# Nanobody swaps against a group II intron maturase-specific domain

The target is a group II intron maturase-specific domain-containing protein from *Lysinibacillus*, possibly just one domain of it.

Target sequence: MAGTFEEIAKRINQTTVGWINYYGIANMKAFIKETQGWLNHRLRQLILKRWKKPKTKYAKLRQYGIDHDDAMKIAYSRKGYWRLSRNEIIHRAITNEKLTKWGLKDITQLYELRYLRD

Starting nanobody (VHH), numbered sequentially: QVQLQESGGGLVQPGGSLRLSCAASGRIDDDYLMSWFRQAPGKEREFVATAPPDEGDRFYADSVQGRFTVSRDNAKNTVYLQMNSLKPEDTAVYYCAIAEISIALPLKLYWGQGTQVTVSS

Structure prediction before any mutation:
């Protein structure tokens, strides 16, 4: 994955907004919701991979408010990155709010605003 | 570039079962999101089921919950849809779709060409 997270998010947003405009029919809400969940976990996985070394992972997790014991558990884990991206400690470190603040659009909300108007 | 090929469709009586396959060819990471959609004549394409990369939670449309099951064989890059207790309203062309993030294309959705499922007496 090349570029800053903001640049990557911008390209992802272009694609997902296109899906909503092209496939945004009443029976697509479940797909959009599940895709949002997958996308958030996939991005957590890719962020975790960029940290690479255990010491870097530990420092980042501490920076994001994770205590010493949990940060050590994750930083030195031998589990695969996808499994780690779904771990509750990683969810606490890289919240959905942080992903949105970093530029990822909430496609579930966009779909609801466009197609599920009151 | 990824290509998808569905198979396993056909004609079946109400109450019967079918197993659909979707084989992915080309280079793809195991961390893709697989989904099944269907489109009946004269209707819009609708979501059926989704399977995450591992043995985690799978999600189903309300209309198929309890009757359909998705599974994945990552060694073969193949995903399956087991359809039980089939009803005439399940008649449709079934499509598989795969979403992935890669270095070259940060988010891409791939579609198969579809396989026909017909449930009739």

All structures and binding changes here are computed predictions for each variant, not measurements.

## CDR1 and CDR2

The first design combines the binder swaps D31S in CDR1 and P53T in CDR2, and the prediction suggests much poorer binding than for the starting nanobody. D31 originally forms a salt bridge with target R42 and hydrogen bonds to target W38 and Q45, while P53 rests against target W38 and W82. The variant cannot be placed reliably, so its contacts are unknown. Losing the charge opposite the arginine may matter, as may losing proline's rigidity. The starting nanobody remains the current lead.

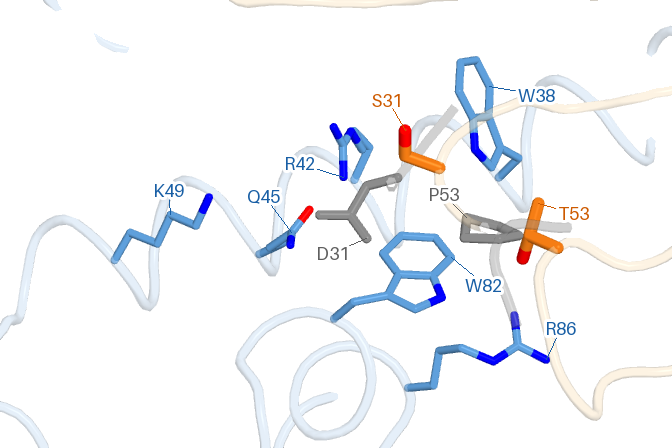
D31S and P53T near target W38, R42, Q45, W82 and R86, with old side chains in gray, new ones in orange and target residues in blue. In every panel, a dashed line is a polar contact in that particular model; the discussion ignores those that don't recur across predictions.

The L33P variant, in CDR1, is predicted to bind far less avidly than the current lead. L33 lies against target T35 and W38, and with proline there the model finds no dependable arrangement. Proline has less reach and no backbone NH, so it may both give up that packing and distort the loop. L33 stays.

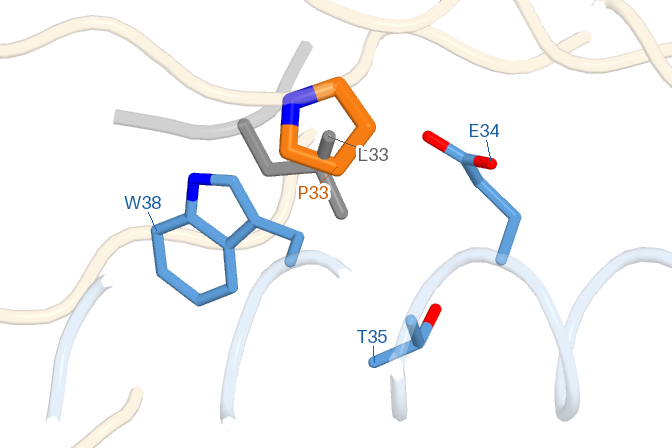
L33P with target E34, T35 and W38.

For the CDR2 pair D57L and F59Y, we'd expect binding to be much weaker than the current lead's. D57 only grazes target R86, and F59 sits against target E34. The variant's placement is uncertain, and these modest contacts do not explain so large a drop. Neither swap is kept.

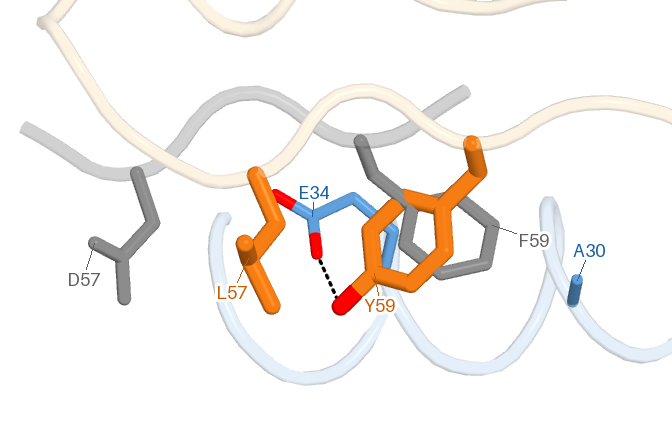
D57L and F59Y with target A30 and E34.

## Along target F31 to L46

From what the model says, pairing P52K in CDR2 with I101L in CDR3 likely enhances binding. P52 has no consistent target contact, whereas K52 lies along target E34 and W38 and forms a salt bridge with E34. L101 keeps isoleucine's contacts with target R42 and L46, including the backbone hydrogen bond to R42, and trades target W38 and L39 for I12 and L43.

Elsewhere, binder I103 meets target K49, and binder D57 gains a salt bridge with target R86 while coming close to the like charge of target E34. The lysine's charge pairing and the leucine's different fit are both plausible contributors. This design becomes the current lead.

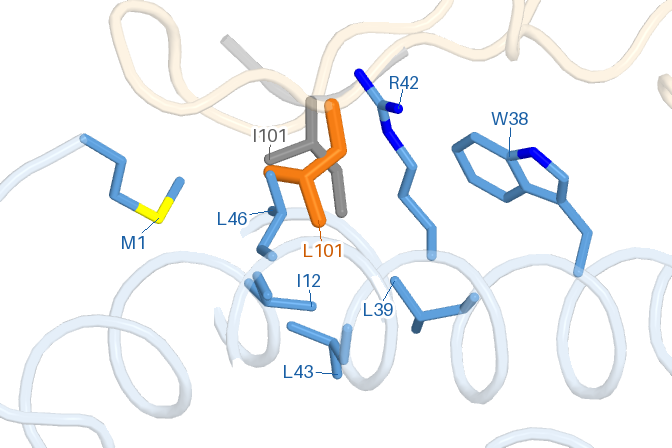
I101L with target I12, W38, L39, R42, L43 and L46.

After L33M in CDR1, the binder is predicted to bind tighter. Methionine keeps leucine's contacts with target T35 and W38 and also reaches target F31, although binder P53 loses target W38 and binder I103 loses target K49. The gain belongs to this single swap, probably because a longer, flexible, nonpolar chain fits better between the aromatic rings. M33 joins the current lead.

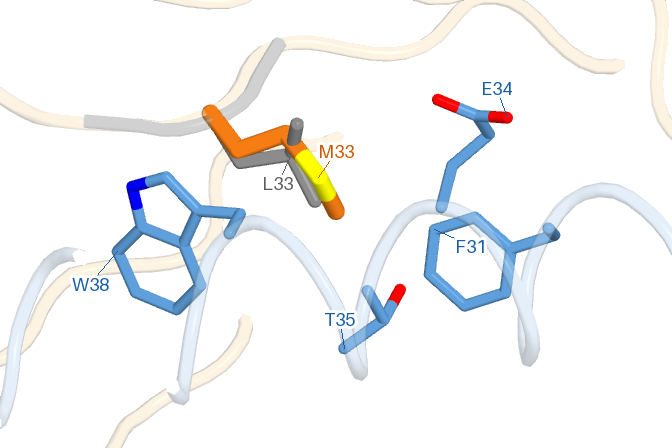
L33M with target F31, E34, T35 and W38.

The design with M33N and S35W, both in CDR1, is dropped, as it is predicted to bind much worse. N33 touches only target W38, giving up methionine's contacts with F31 and T35. W35 keeps serine's contact with target F31 and adds T35. A short polar amide probably suits this aromatic surface poorly, and tryptophan may be too bulky for a place that held serine, but the two effects cannot be separated.

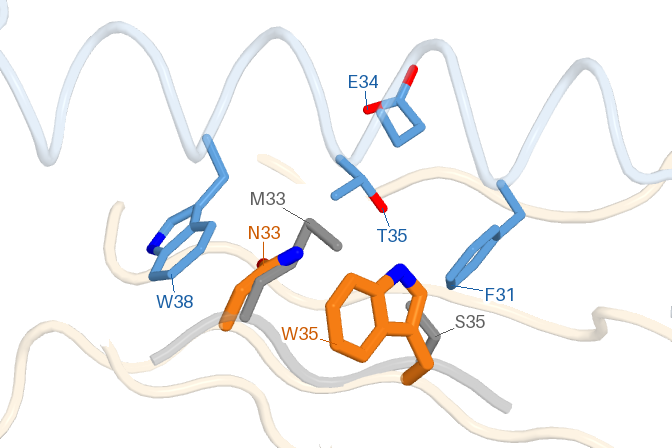
M33N and S35W with target F31, E34, T35 and W38.

## CDR3 and the neighbouring loops

Modelling L105W in CDR3 suggests essentially unchanged binding. Neither leucine nor tryptophan makes lasting contact with the target here, so the larger ring apparently has nothing to rest against. The current lead keeps L105.

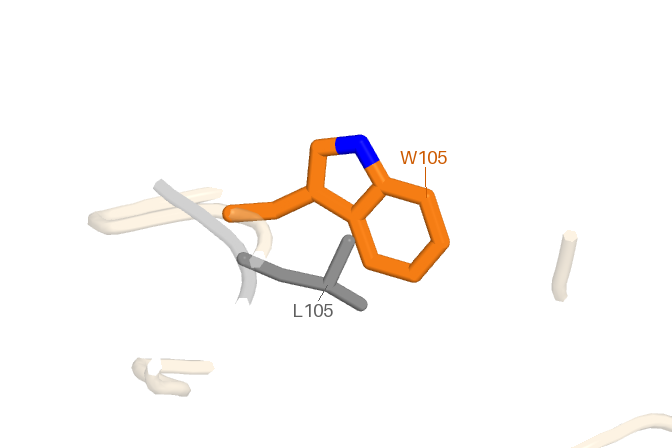
L105W, with no target residue close enough to be drawn.

The variant with A99W and L109M, both in CDR3, is predicted to bind more avidly than the current lead. A99 touches only target W38. W99 spreads across target T15, W19, F31, T35 and W38 and hydrogen bonds to T35. M109 contacts target W19 and F31, just as leucine does. Nearby, binder M33 picks up target E34 and binder L107 loses target W19.

The contacts suggest that the indole fills an aromatic hollow that alanine leaves largely empty, though a contribution from M109 cannot be excluded. Both swaps enter the current lead.

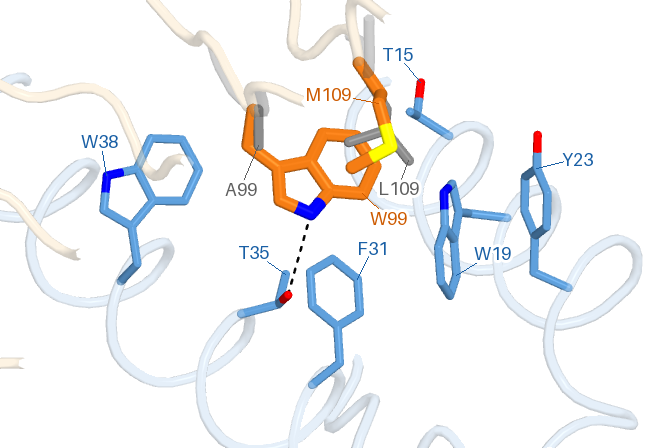
A99W and L109M with target T15, W19, Y23, F31, T35 and W38.

With K52Y in CDR2 and I103L in CDR3, we'd expect binding to be far weaker than the current lead's. Y52 still lies against target E34 and W38 and hydrogen bonds to target T35, but lacks lysine's salt bridge and hydrogen bond to E34. L103 touches target L46, giving up isoleucine's contact with target K49 and its backbone hydrogen bond with target M1.

The whole binder also shifts, so that its D29 loses a salt bridge with target R42 and its D31 loses the bond to the target W38 backbone. The result fits a need for positive charge opposite target E34, although either swap could drive the shift. Both are discarded.

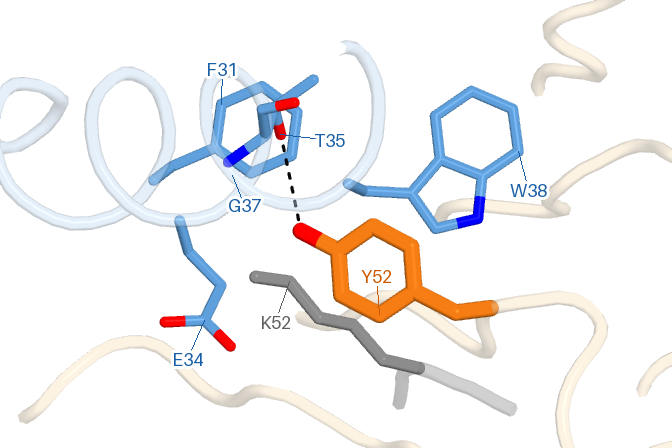
K52Y with target F31, E34, T35, G37 and W38.

According to the model, P53L in CDR2 together with W99Y in CDR3 likely diminishes binding sharply. L53 loses proline's contact with target W82. Y99 still meets target W19, F31 and W38, but loses T15 and T35, including the hydrogen bond. Binder D31 also loses its hydrogen bonds to target W38 and Q45. The smaller ring may underfill the hollow, and CDR2 may need the proline to hold its shape. The current lead stands.

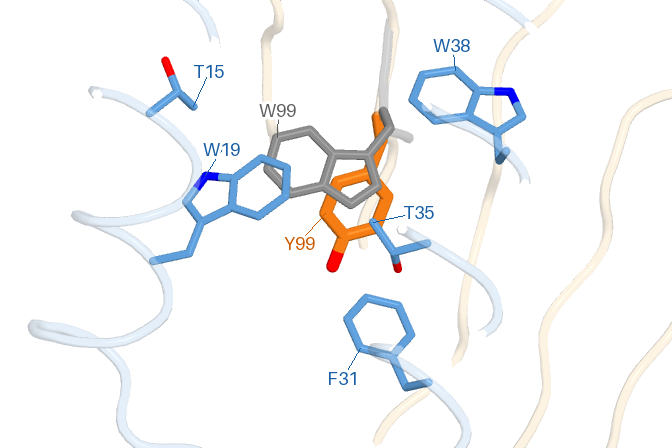
W99Y with target T15, W19, F31, T35 and W38.

After S35R in CDR1 and L101Q in CDR3, the binder is expected to bind much more loosely. In the current lead, S35 touches target F31, and L101 nestles against target R42, L43 and L46. The variant has no trustworthy modelled position. Both swaps put long polar side chains against largely nonpolar surfaces, where shedding water would be costly, and neither is retained.

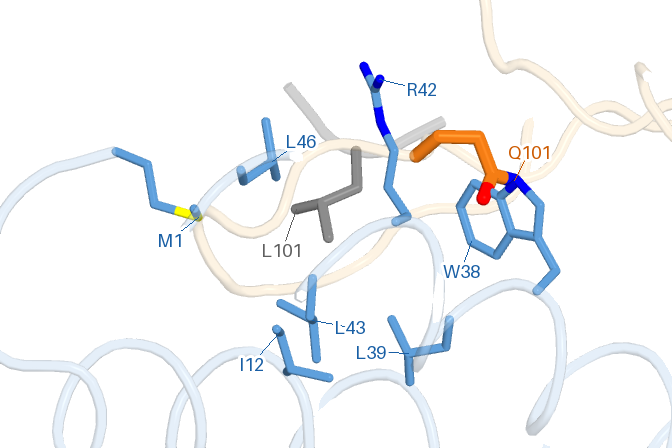
L101Q, with the variant laid onto the earlier design's pose, beside target I12, W38, L39, R42, L43 and L46.

The design with D31T in CDR1 and W99E in CDR3 is also set aside, with much worse predicted binding. T31 still hydrogen bonds to target R42 and the W38 backbone, but loses the R42 salt bridge and the bond to target Q45. E99 keeps most of tryptophan's neighbours, losing target T15, and even hydrogen bonds to target T35. Similar contacts can hide different chemistry: a carboxylate among aromatic rings is probably unfavorable, and a neutral threonine may be a weaker partner for the arginine.

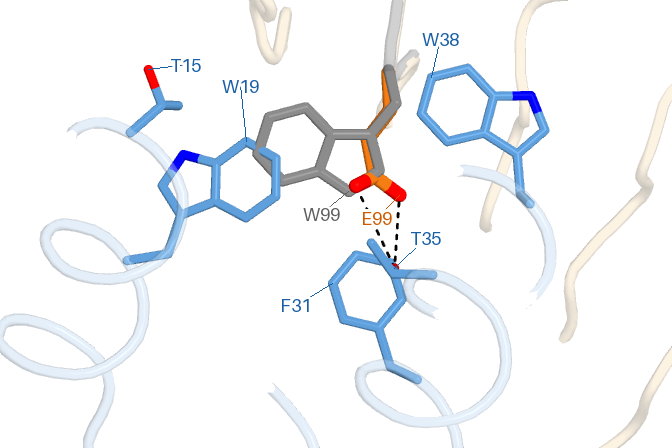
W99E with target T15, W19, F31, T35 and W38.

## The flanks of the interface

The prediction for P106D in CDR3 suggests little or no change in binding. P106 has no persistent contact in the current lead, while D106 forms a salt bridge with target R11. Binder L101 and L105 gain some packing, but binder I103 loses its backbone bond with target M1. These changes may cancel, or a salt bridge at the rim may be worth little in competition with water. P106 stays.

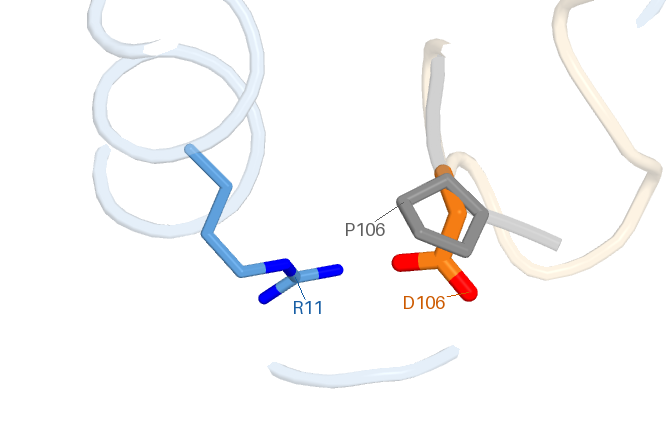
P106D with target R11.

The variant with P53E in CDR2 and M109L in CDR3 is predicted to bind far less avidly than the current lead. E53 loses proline's contact with target W82, and L109 keeps target W19 but loses F31. Binder D31 again loses its bond to the target W38 backbone. Because earlier leads carry L109, P53E is the more likely cause, though it is not tested alone. Neither swap is adopted.

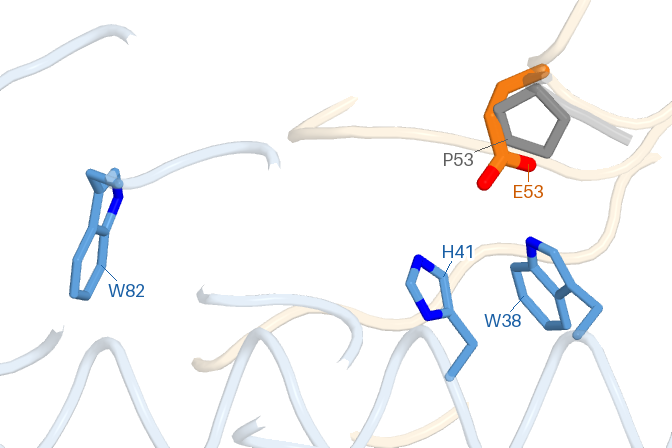
P53E with target W38, H41 and W82.

For D31N in CDR1 with D54P in CDR2, we'd expect much weaker binding than the current lead's. N31 merely brushes target R42, without aspartate's salt bridge or hydrogen bonds. P54 rests against target W82, but loses the hydrogen bond to it and the salt bridge with target R86. Each swap removes an acid facing an arginine, which plausibly explains the loss. Both aspartates stay.

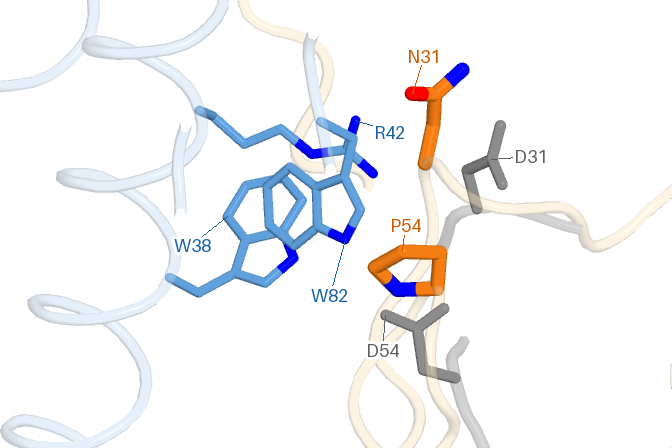
D31N and D54P, with the old binder laid onto the new pose, beside target W38, R42 and W82.

The model indicates that P53W in CDR2 with L101V in CDR3 likely reduces binding greatly. W53 keeps the contact with target W82. V101 keeps its backbone bond to target R42 and touches W38, but no longer reaches L43 or L46. Binder D31 loses its bond to the target W38 backbone, and binder S35 loses target F31. Valine may be too short, and touching W82 may not replace proline's effect on the loop. The current lead is unchanged.

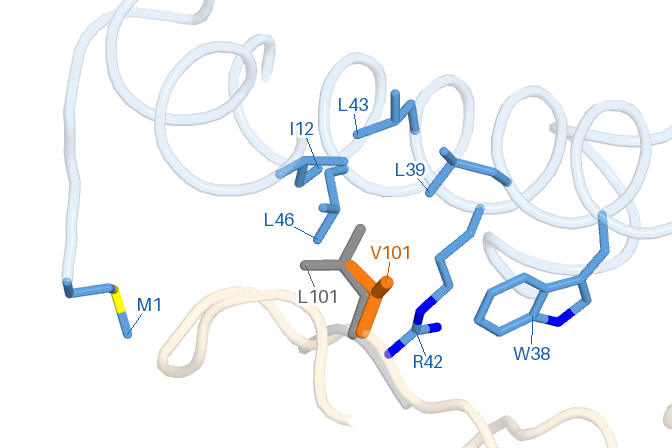
L101V with target I12, W38, L39, R42, L43 and L46.

After P53L is paired with L101V, the binder is expected to bind far more loosely than the current lead. L53 has no stable target contact, V101 again falls short of target L43 and L46, and binder D31 again loses its bond to target W38. This design and the previous one both shorten residue 101 and remove P53, so neither change can take the blame alone. The pair is discarded.

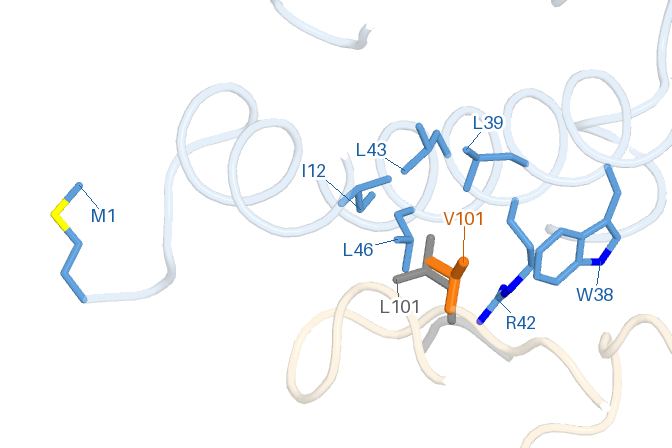
L101V beside target I12, W38, L39, R42, L43 and L46.

## What the predictions favor

The best design carries L33M, P52K, A99W, I101L and L109M. It is predicted to bind far better than the starting nanobody, and its interface is modelled with confidence.

Final sequence: QVQLQESGGGLVQPGGSLRLSCAASGRIDDDYMMSWFRQAPGKEREFVATAKPDEGDRFYADSVQGRFTVSRDNAKNTVYLQMNSLKPEDTAVYYCAIWELSIALPLKMYWGQGTQVTVSS

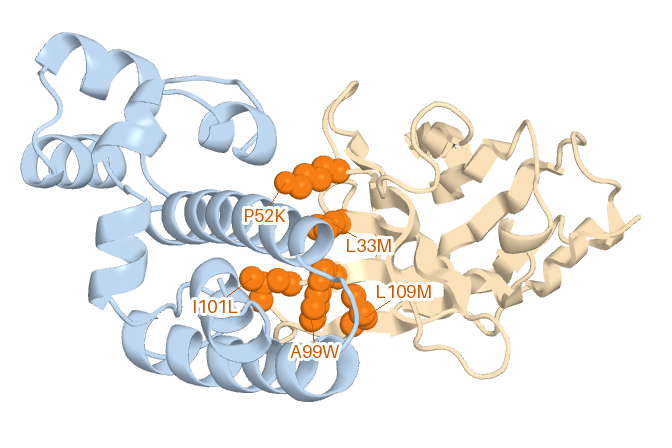
The whole final complex, with the target in pale blue, the binder in pale orange and side chains that differ from the start as orange spheres.

At the center, the predictions favor large, mostly nonpolar side chains against target W19, F31, T35 and W38: tryptophan at binder position 99 and methionine at 33, with methionine at 109 alongside. Leucine at 101 reaches target L43 and L46. Binder framework residues F37, F47 and W111 extend the nonpolar surface. Only M33 is supported by a swap made alone; the other preferences are inferred from paired swaps and contacts.

Around that center, the predictions favor complementary charges: binder D29 and D31 opposite target R42, D54 opposite target R86, and K52 opposite target E34. Proline appears preferred at binder position 53, beside target W82, since every design replacing it is predicted to bind much worse.

The changes to avoid, on these predictions, are neutralizing binder positions 31, 52 or 54, putting smaller or polar side chains at 33, 99 or 101, placing proline at 33, and adding bulk at 35. A larger ring at 105 or an added salt bridge at 106 brings no predicted gain.